# Reshaping a minibinder against an AraC-type ligand-binding domain

The target is the ligand-binding domain-containing protein annotated as an AraC-type HTH transcription regulator in Rathayibacter tritici; the sequence shown may be just one domain.

Target sequence: MLRNPGQAESVDRRGAVHGEPAMQWMAGLGYDVMSESPRMQEGGDVIRGRTFAVARLWHDASALSRRAGGGGSATSLVVEGRTRVTRGATSIEVGKGEGFIGTLDGATTVEVENSVCSIELRVSESFLRRYSVSVADGLHWLGPDLDSLPWLLSLAHATLASRGSAAR

The site combines hydrophobic strand and helix surfaces with loops bearing polar and acidic residues. The binder is a 72-residue, three-helix miniprotein.

Starting binder: MTAAVKFLVFLVEAEAKLFGLTPEEALEKFEKRAEKLLKDLKNGSEDDEEEYEIAKKLAEKGKEFFKKKIKQ

Co-folded model of the target and the binder:
Amino acid sequence: MLRNPGQAESVDRRGAVHGEPAMQWMAGLGYDVMSESPRMQEGGDVIRGRTFAVARLWHDASALSRRAGGGGSATSLVVEGRTRVTRGATSIEVGKGEGFIGTLDGATTVEVENSVCSIELRVSESFLRRYSVSVADGLHWLGPDLDSLPWLLSLAHATLASRGSAAR
Amino acid sequence: MTAAVKFLVFLVEAEAKLFGLTPEEALEKFEKRAEKLLKDLKNGSEDDEEEYEIAKKLAEKGKEFFKKKIKQ
């Protein structure tokens, strides 16, 4: 399966969009918008490889459901804003400079009061297994002392630079 | 391209926080996993030497990231 685990296969870059197109783009990332609004906005960038996806995402949807799928993991690191994340009986508040990580075998609800900007990393079960990376089952808060956040931010930035541009 | 090294640094840091690994254990795990990742990149990108060299440099920076935690 893995020919080059770090190789990106596609890059999807999007400026701000509204309403139905915004909801459809989120659905392509595995998020169902639970609070439909013709004024919903979103924007961001996604890098997809065979065993991973990295997204920089901003949106103002008040509630999203991240669909269950597979046996890998998903991480979200909040760059701006705040979110409340729920999986089963577990509910956590995640603010700027914090994050959460969870296994993808259960659905996760993400609620936002105003807006949020986050970095999301998904890795496949095959990646975790090949490199012997352990992720605890369920949903877990990652505190504000997450020193590796700049590494993920630099990944999103490098993608933007390699494709020409843009700012944020 | 070399994205895997960057998210491996993060994943090892997250693992260390979730499972209570010492800084020394985290460094050891990162080094072993990065070595395997670099071998996979070299084998899978045999004609892309520039990508491999960038990944090696990032892996060295990742080692420094974890070594700094030991000094604390």
């Amino acid at each position: 399966m893995l020919r080059n685990p770090g190789q990106a296969e596609s890059v999807d870059r999007r400026g701000a969009v509204h309403g139905e197109p915004a909801m459809q783009w989120m659905a392509g990332l595995g998020y169902d918008v639970m609070s439909e609004s013709p004024r919903m906005q979103e924007g961001g960038d996604v890098i997809r490889g065979r065993t991973f996806a990295v997204a920089r995402l901003w949106h103002d949807a008040s509630a999203l459901s991240r669909r269950a799928g597979g046996g890998g993991s998903a991480t979200s690191l909040v760059v701006e804003g705040r979110t409340r994340v729920t999986r089963g009986a577990t509910s956590i508040e995640v603010g700027k400079g914090e994050g959460f990580i969870g296994t993808l075998d259960g659905a996760t609800t993400v609620e936002v009061e105003n807006s949020v900007c986050s970095i999301e990393l998904r890795v496949s079960e095959s990646f975790l297994r090949r490199y012997s990376v352990s992720v605890a089952d369920g949903l877990h808060w990652l505190g504000p002392d997450l020193d590796s956040l700049p590494w993920l931010l630099s990944l999103a930035h490098a993608t933007l630079a390699s494709r020409g541009s843009a700012a944020r | 391209m070399t994205a895997a090294v960057k998210f491996l640094v993060f994943l090892v840091e997250a693992e260390a926080k979730l499972f209570g690994l010492t800084p020394e254990e985290a460094l050891e795990k990162f080094e072993k996993r990065a070595e395997k990742l670099l071998k996979d990149l070299k084998n899978g990108s045999e004609d892309d030497e520039e990508e491999y060299e960038i990944a090696k440099k990032l892996a060295e920076k990742g080692k420094e990231f974890f070594k700094k935690k030991i000094k604390q």

All structures and binding effects here are computed, and none is measured. Each step makes swaps in the binder and is compared with the incumbent, the best design so far.

## K17A + K36M

What happens when these two lysines are replaced?

Computed binding goes down. Alanine at 17 gives up helix 1's salt bridge to target D145. Methionine at 36, in helix 2, escapes the like charge of target R130 but loses a hydrogen bond to its backbone. Either loss could matter.

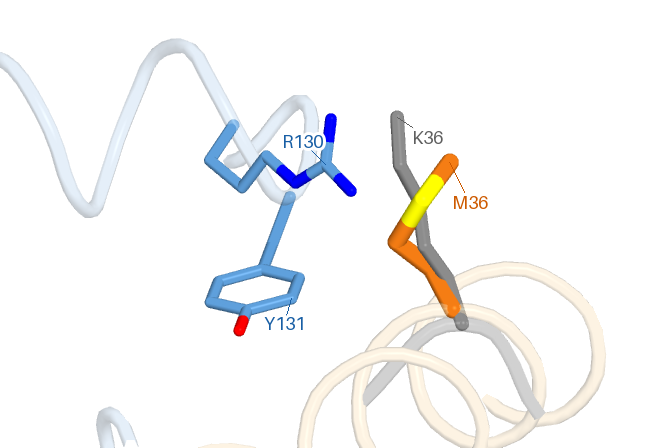
K36M beside target R130 and Y131, with the old side chain gray, the new one orange and target residues blue. Here and below, any dashes link polar atoms that lie close in one sampled model; the text counts only contacts that most of the models share.

## V9L + E13N

How does helix 1 take this pair?

Computed binding holds about steady. Leucine meets target W151 as valine did. Asparagine keeps a hydrogen bond to target S148 and removes the charge near D147, but loses backbone hydrogen bonds to both, so the effects may cancel.

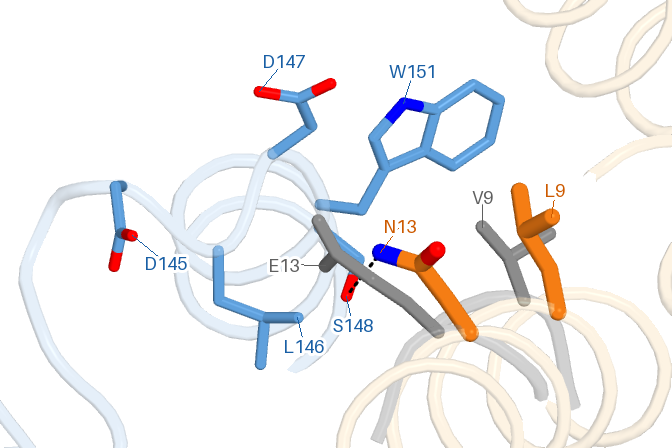
E13N and V9L with target D145, L146, D147, S148 and W151.

## E15T + R33F

What do threonine and phenylalanine do here?

The variant is predicted to bind far more weakly, with no reliable pose. Binder E15 had rested against target S134, and R33 had hydrogen-bonded to the backbone of target Y131 and S132. A phenyl ring cannot make those bonds, though the cause remains uncertain.

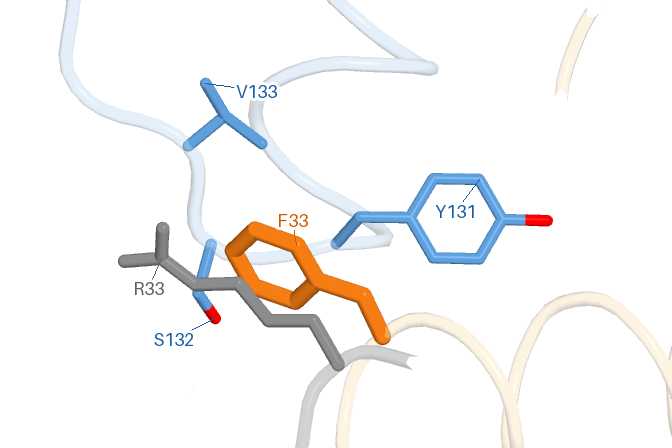
R33F with target Y131, S132 and V133.

## F7A + E15D + K36H

What follows from these swaps across two helices?

Computed binding goes down sharply. Binder F7 had nestled among target F52, L121, V123 and F127; alanine reaches only L121. The new aspartate and histidine both hydrogen-bond to target backbone, making the emptied hydrophobic pocket the likeliest culprit.

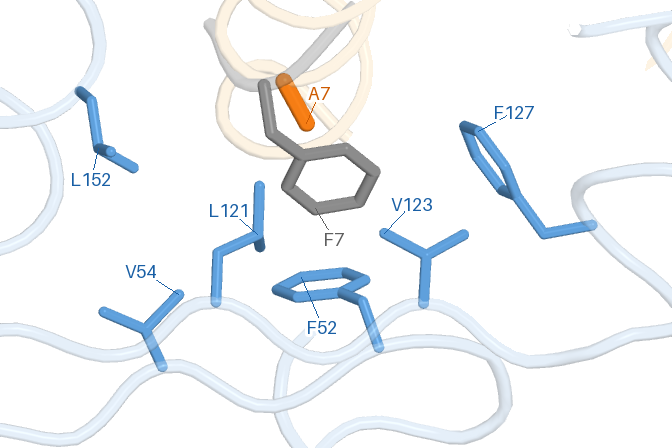
F7A amid target F52, V54, L121, V123, F127 and L152.

## E15L + K36I + K69H

What if all three charged residues are exchanged?

Predicted binding is much weaker, and no trustworthy pose emerges. The original residues supplied contact with target S134, a hydrogen bond to R130's backbone and, from helix 3, a salt bridge to D147. Their contributions cannot be separated.

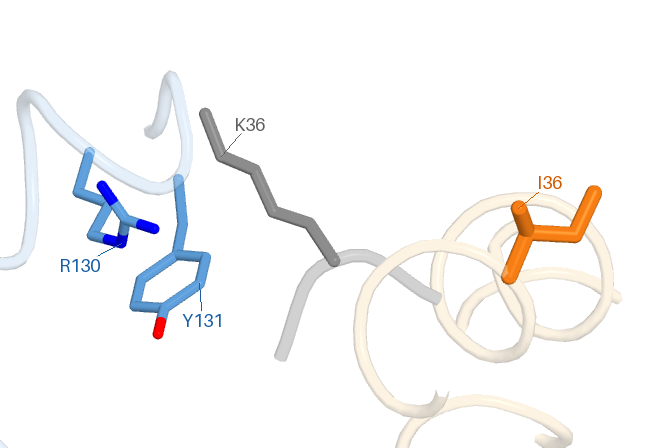
K36I, laid onto the earlier design's pose, with target R130 and Y131.

## E15T + K36A

How do shorter side chains fare at these positions?

Computed binding goes down. Threonine only grazes target V133 and S134, while alanine keeps contact with target Y131 but loses R130. Both may be too short to cover this edge of the site.

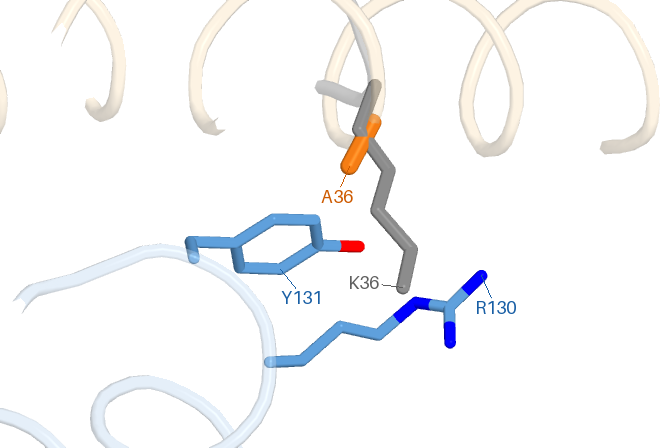
K36A with target R130 and Y131.

## K6F + F7L + D40N

What comes of these three swaps together?

Predicted binding is essentially unchanged. Phenylalanine at 6 lies against target W151 and L155, without lysine's hydrogen bond to S154, and leucine at 7 still fills much of the pocket. Asparagine forfeits the salt bridge to target R130, perhaps offset by new hydrophobic contacts from binder L8 and A14.

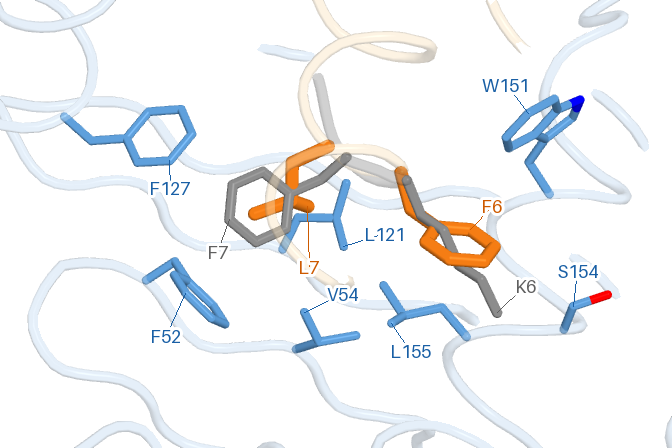
F7L and K6F with target F52, V54, L121, F127, W151, S154 and L155.

## K6Y + E13D + R33S

How does this combination compare?

The variant is predicted to bind more tightly and becomes the incumbent, carrying all three swaps forward. Tyrosine spreads across target W151, S154 and L155. Aspartate keeps hydrogen bonds to target S148 without crowding the negative D147. Serine retains the backbone bond to target Y131, while binder K29 and E15 gain bonds to the backbone of target S132 and S134, respectively. No single swap can claim the credit.

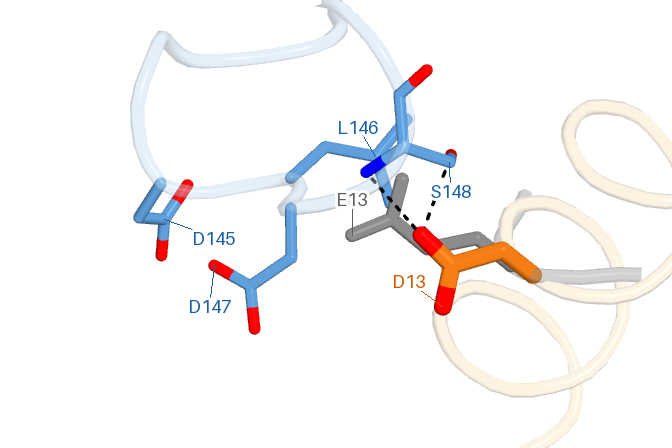
E13D with target D145, L146, D147 and S148.

## L11M + K36M

What does a pair of methionines do?

Computed binding goes down. In helix 1, position 11 trades target V123 for I101, while position 36 keeps its neighbors and sheds its charge. Flexible methionine may fit less snugly than leucine at 11, but the contacts give no clear explanation.

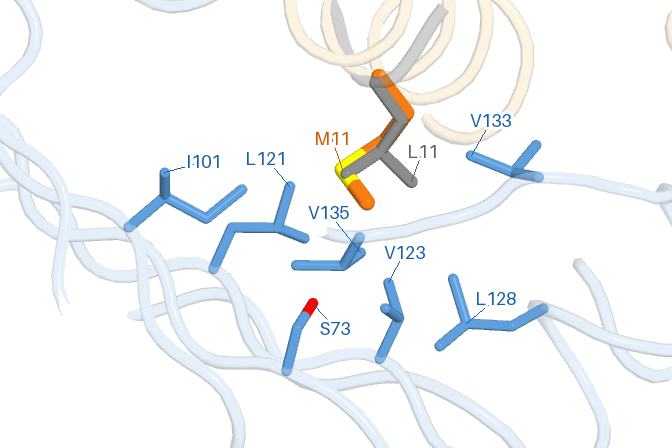
L11M with target S73, I101, L121, V123, L128, V133 and V135.

## A4E + K36L

What is the effect of glutamate at 4 with leucine at 36?

Computed binding goes up, and both swaps enter the new incumbent. Glutamate, early in helix 1, reaches target F52 as well as F127, probably through its aliphatic stem. Leucine lies against target R130 and Y131 without charge repulsion. Methionine also removed that charge in weaker variants, so neutrality is no guarantee.

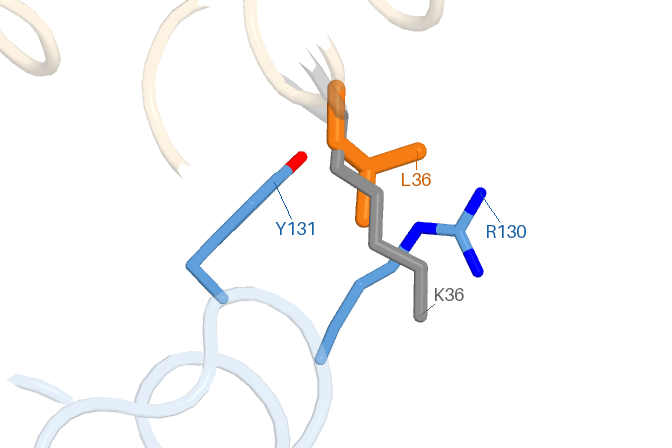
K36L with target R130 and Y131.

## F19L + D47V

Does this pair change the prediction?

Computed binding stays about level, so neither swap is kept. Leucine, late in helix 1, loses target V135 but still covers S134 and A136, suggesting a ring is optional. Loop position 47 has no consistent target contact either way.

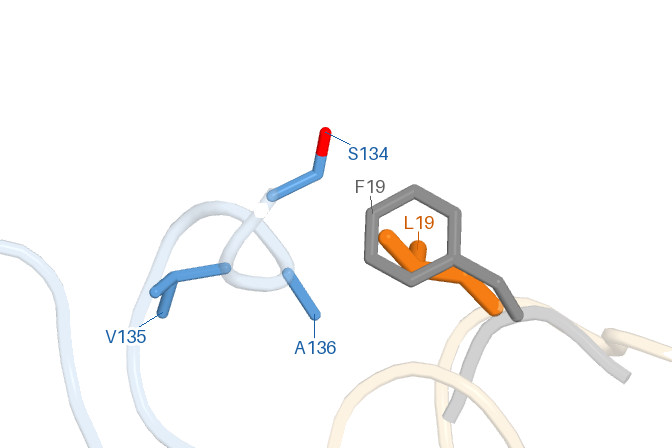
F19L with target S134, V135 and A136.

## D13L + L41N + F65K

What happens when polar and nonpolar character is exchanged at these positions?

The design is predicted to bind more weakly. Leucine cannot make aspartate's hydrogen bonds to target S148, a plausible cost. In helix 3, lysine bonds to target D147's backbone but loses phenylalanine's contact with S148. Asparagine at 41 merely brushes target Y131.

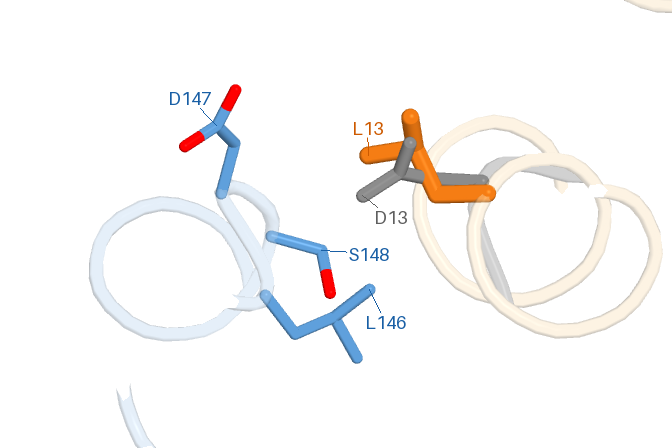
D13L with target L146, D147 and S148.

## F19Y + L37P

How are tyrosine and proline received?

Computed binding goes down steeply. Proline still touches target Y131 but may distort helix 2. Tyrosine loses target V135, yet leucine at 19 did too with little effect, so that loss is an unlikely explanation.

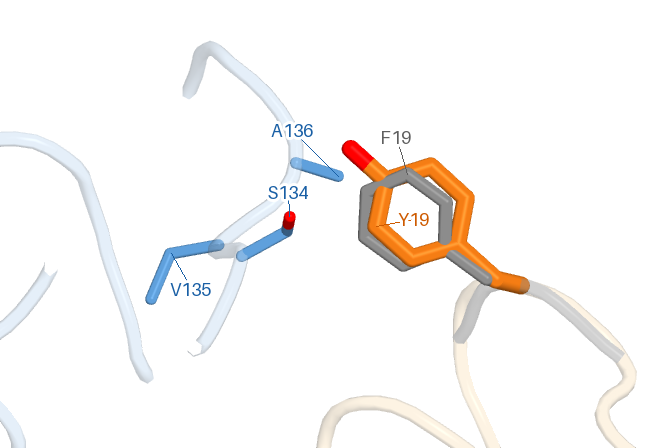
F19Y with target S134, V135 and A136.

## A3Q + F7V

What if position 3 grows while position 7 shrinks?

Predicted binding scarcely moves. Valine keeps target F52, L121 and F127 but loses V123 and L155. Glutamine extends to target L155 and T159, and binder L11 gains contacts, possibly compensating.

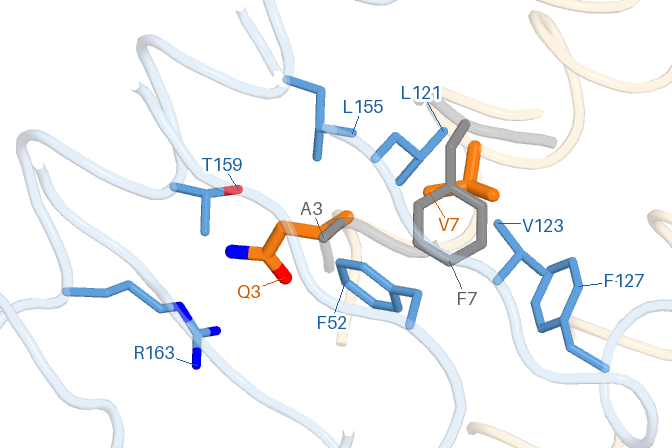
F7V and A3Q with target F52, L121, V123, F127, L155, T159 and R163.

## S45D + F65H

What do these loop and helix 3 swaps bring?

Computed binding goes down. Aspartate loses serine's faint contact with target N4. Histidine keeps target D147 and S148 and adds W151, so these local contacts do not explain the decline, although helix 1 loses some pocket contacts.

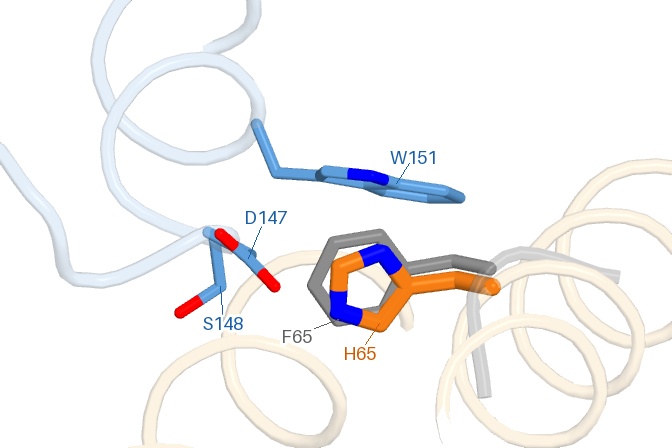
F65H with target D147, S148 and W151.

## F7V + K17R + K61E

How does valine at 7 fare with different partners?

The predicted binding is about the same. Valine meets only target L121 and F127, with binder L11 again gaining contacts. Arginine preserves the salt bridge to target D145, and position 61 only skims target W151 with either charge.

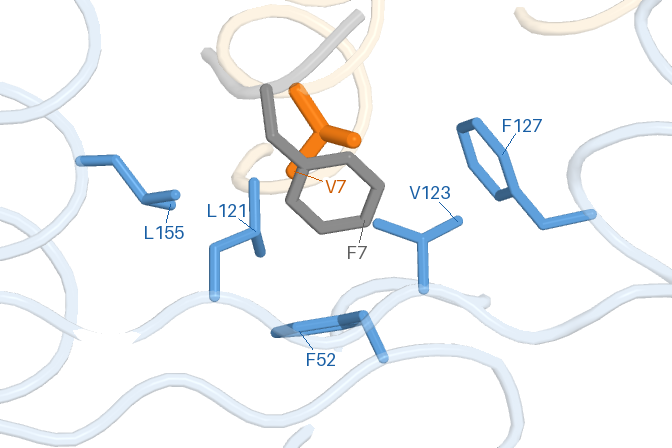
F7V with target F52, L121, V123, F127 and L155.

## E4D + F19Y

What results from one carbon fewer and one hydroxyl more?

The variant is predicted to bind far more weakly. Aspartate keeps target F127 but falls short of F52, and tyrosine again meets target S134 and A136. Both variants containing F19Y fall sharply, casting suspicion on its hydroxyl, though the swap is never isolated.

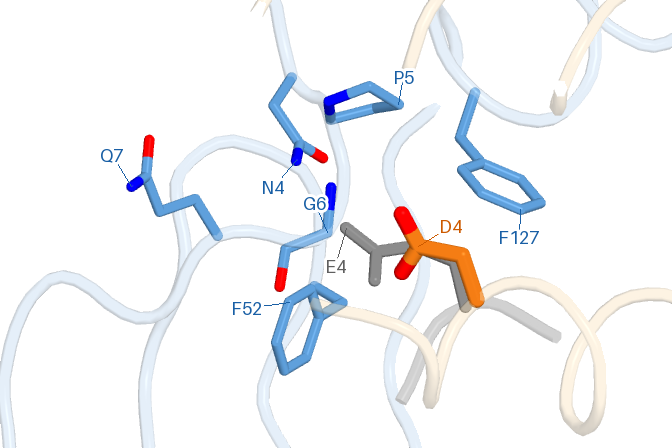
E4D with target N4, P5, G6, Q7, F52 and F127.

## S33Q + L41I

How does helix 2 respond to these swaps?

Computed binding goes down. Glutamine keeps serine's hydrogen bond to target Y131's backbone, and position 41 stays clear of the target. Binder A3 and E4 lose target F52, hinting at a shifted pose, but the cause is unclear.

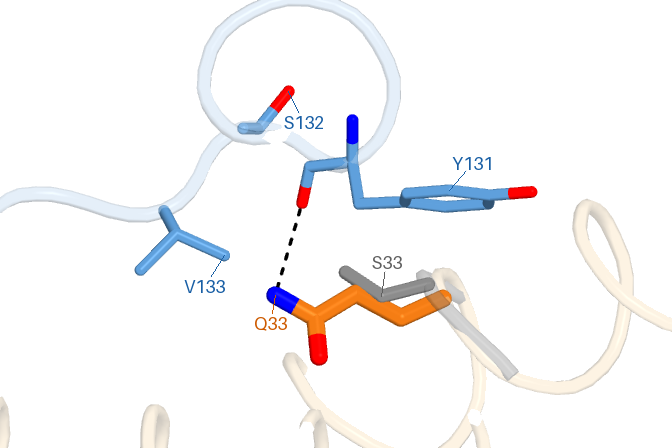
S33Q with target Y131, S132 and V133.

## The final design

The best design overall carries A4E + K6Y + E13D + R33S + K36L. It is predicted to bind far more tightly than the start, with a confidently modelled interface.

Final binder: MTAEVYFLVFLVDAEAKLFGLTPEEALEKFEKSAELLLKDLKNGSEDDEEEYEIAKKLAEKGKEFFKKKIKQ

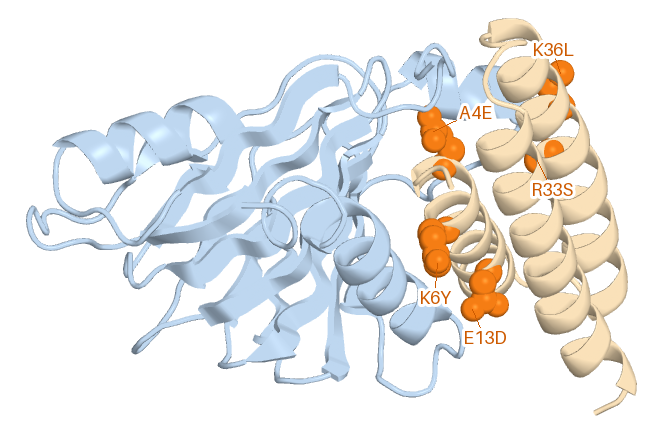
The final complex, with the target pale blue, the binder pale orange and side chains that differ from the start as orange spheres.

## What does this target want from a binder?

The predictions favor a hydrophobic face on helix 1. Binder F7 sits among target F52, L121, V123 and F127, with F10 and L11 alongside; leucine or valine at 7 appears tolerable in combination. Binder Y6 covers target W151 and L155, E4 reaches target F52, and phenylalanine or leucine suits position 19.

Around that core, the models favor a hydrogen-bonding side chain at 13 for target S148, E15 beside target S134, and positive residues at 17 and 69 for target D145 and D147. Binder F65 rests on target D147 and S148. On helix 2, small polar S33, nonpolar L36 and acidic D40 complement target R130 and Y131.

Since every swap comes with others, the cautions are provisional. The predictions argue against alanine at 7, a nonpolar residue at 13, replacing E15, tyrosine at 19, larger substitutes for S33 and proline within helix 2.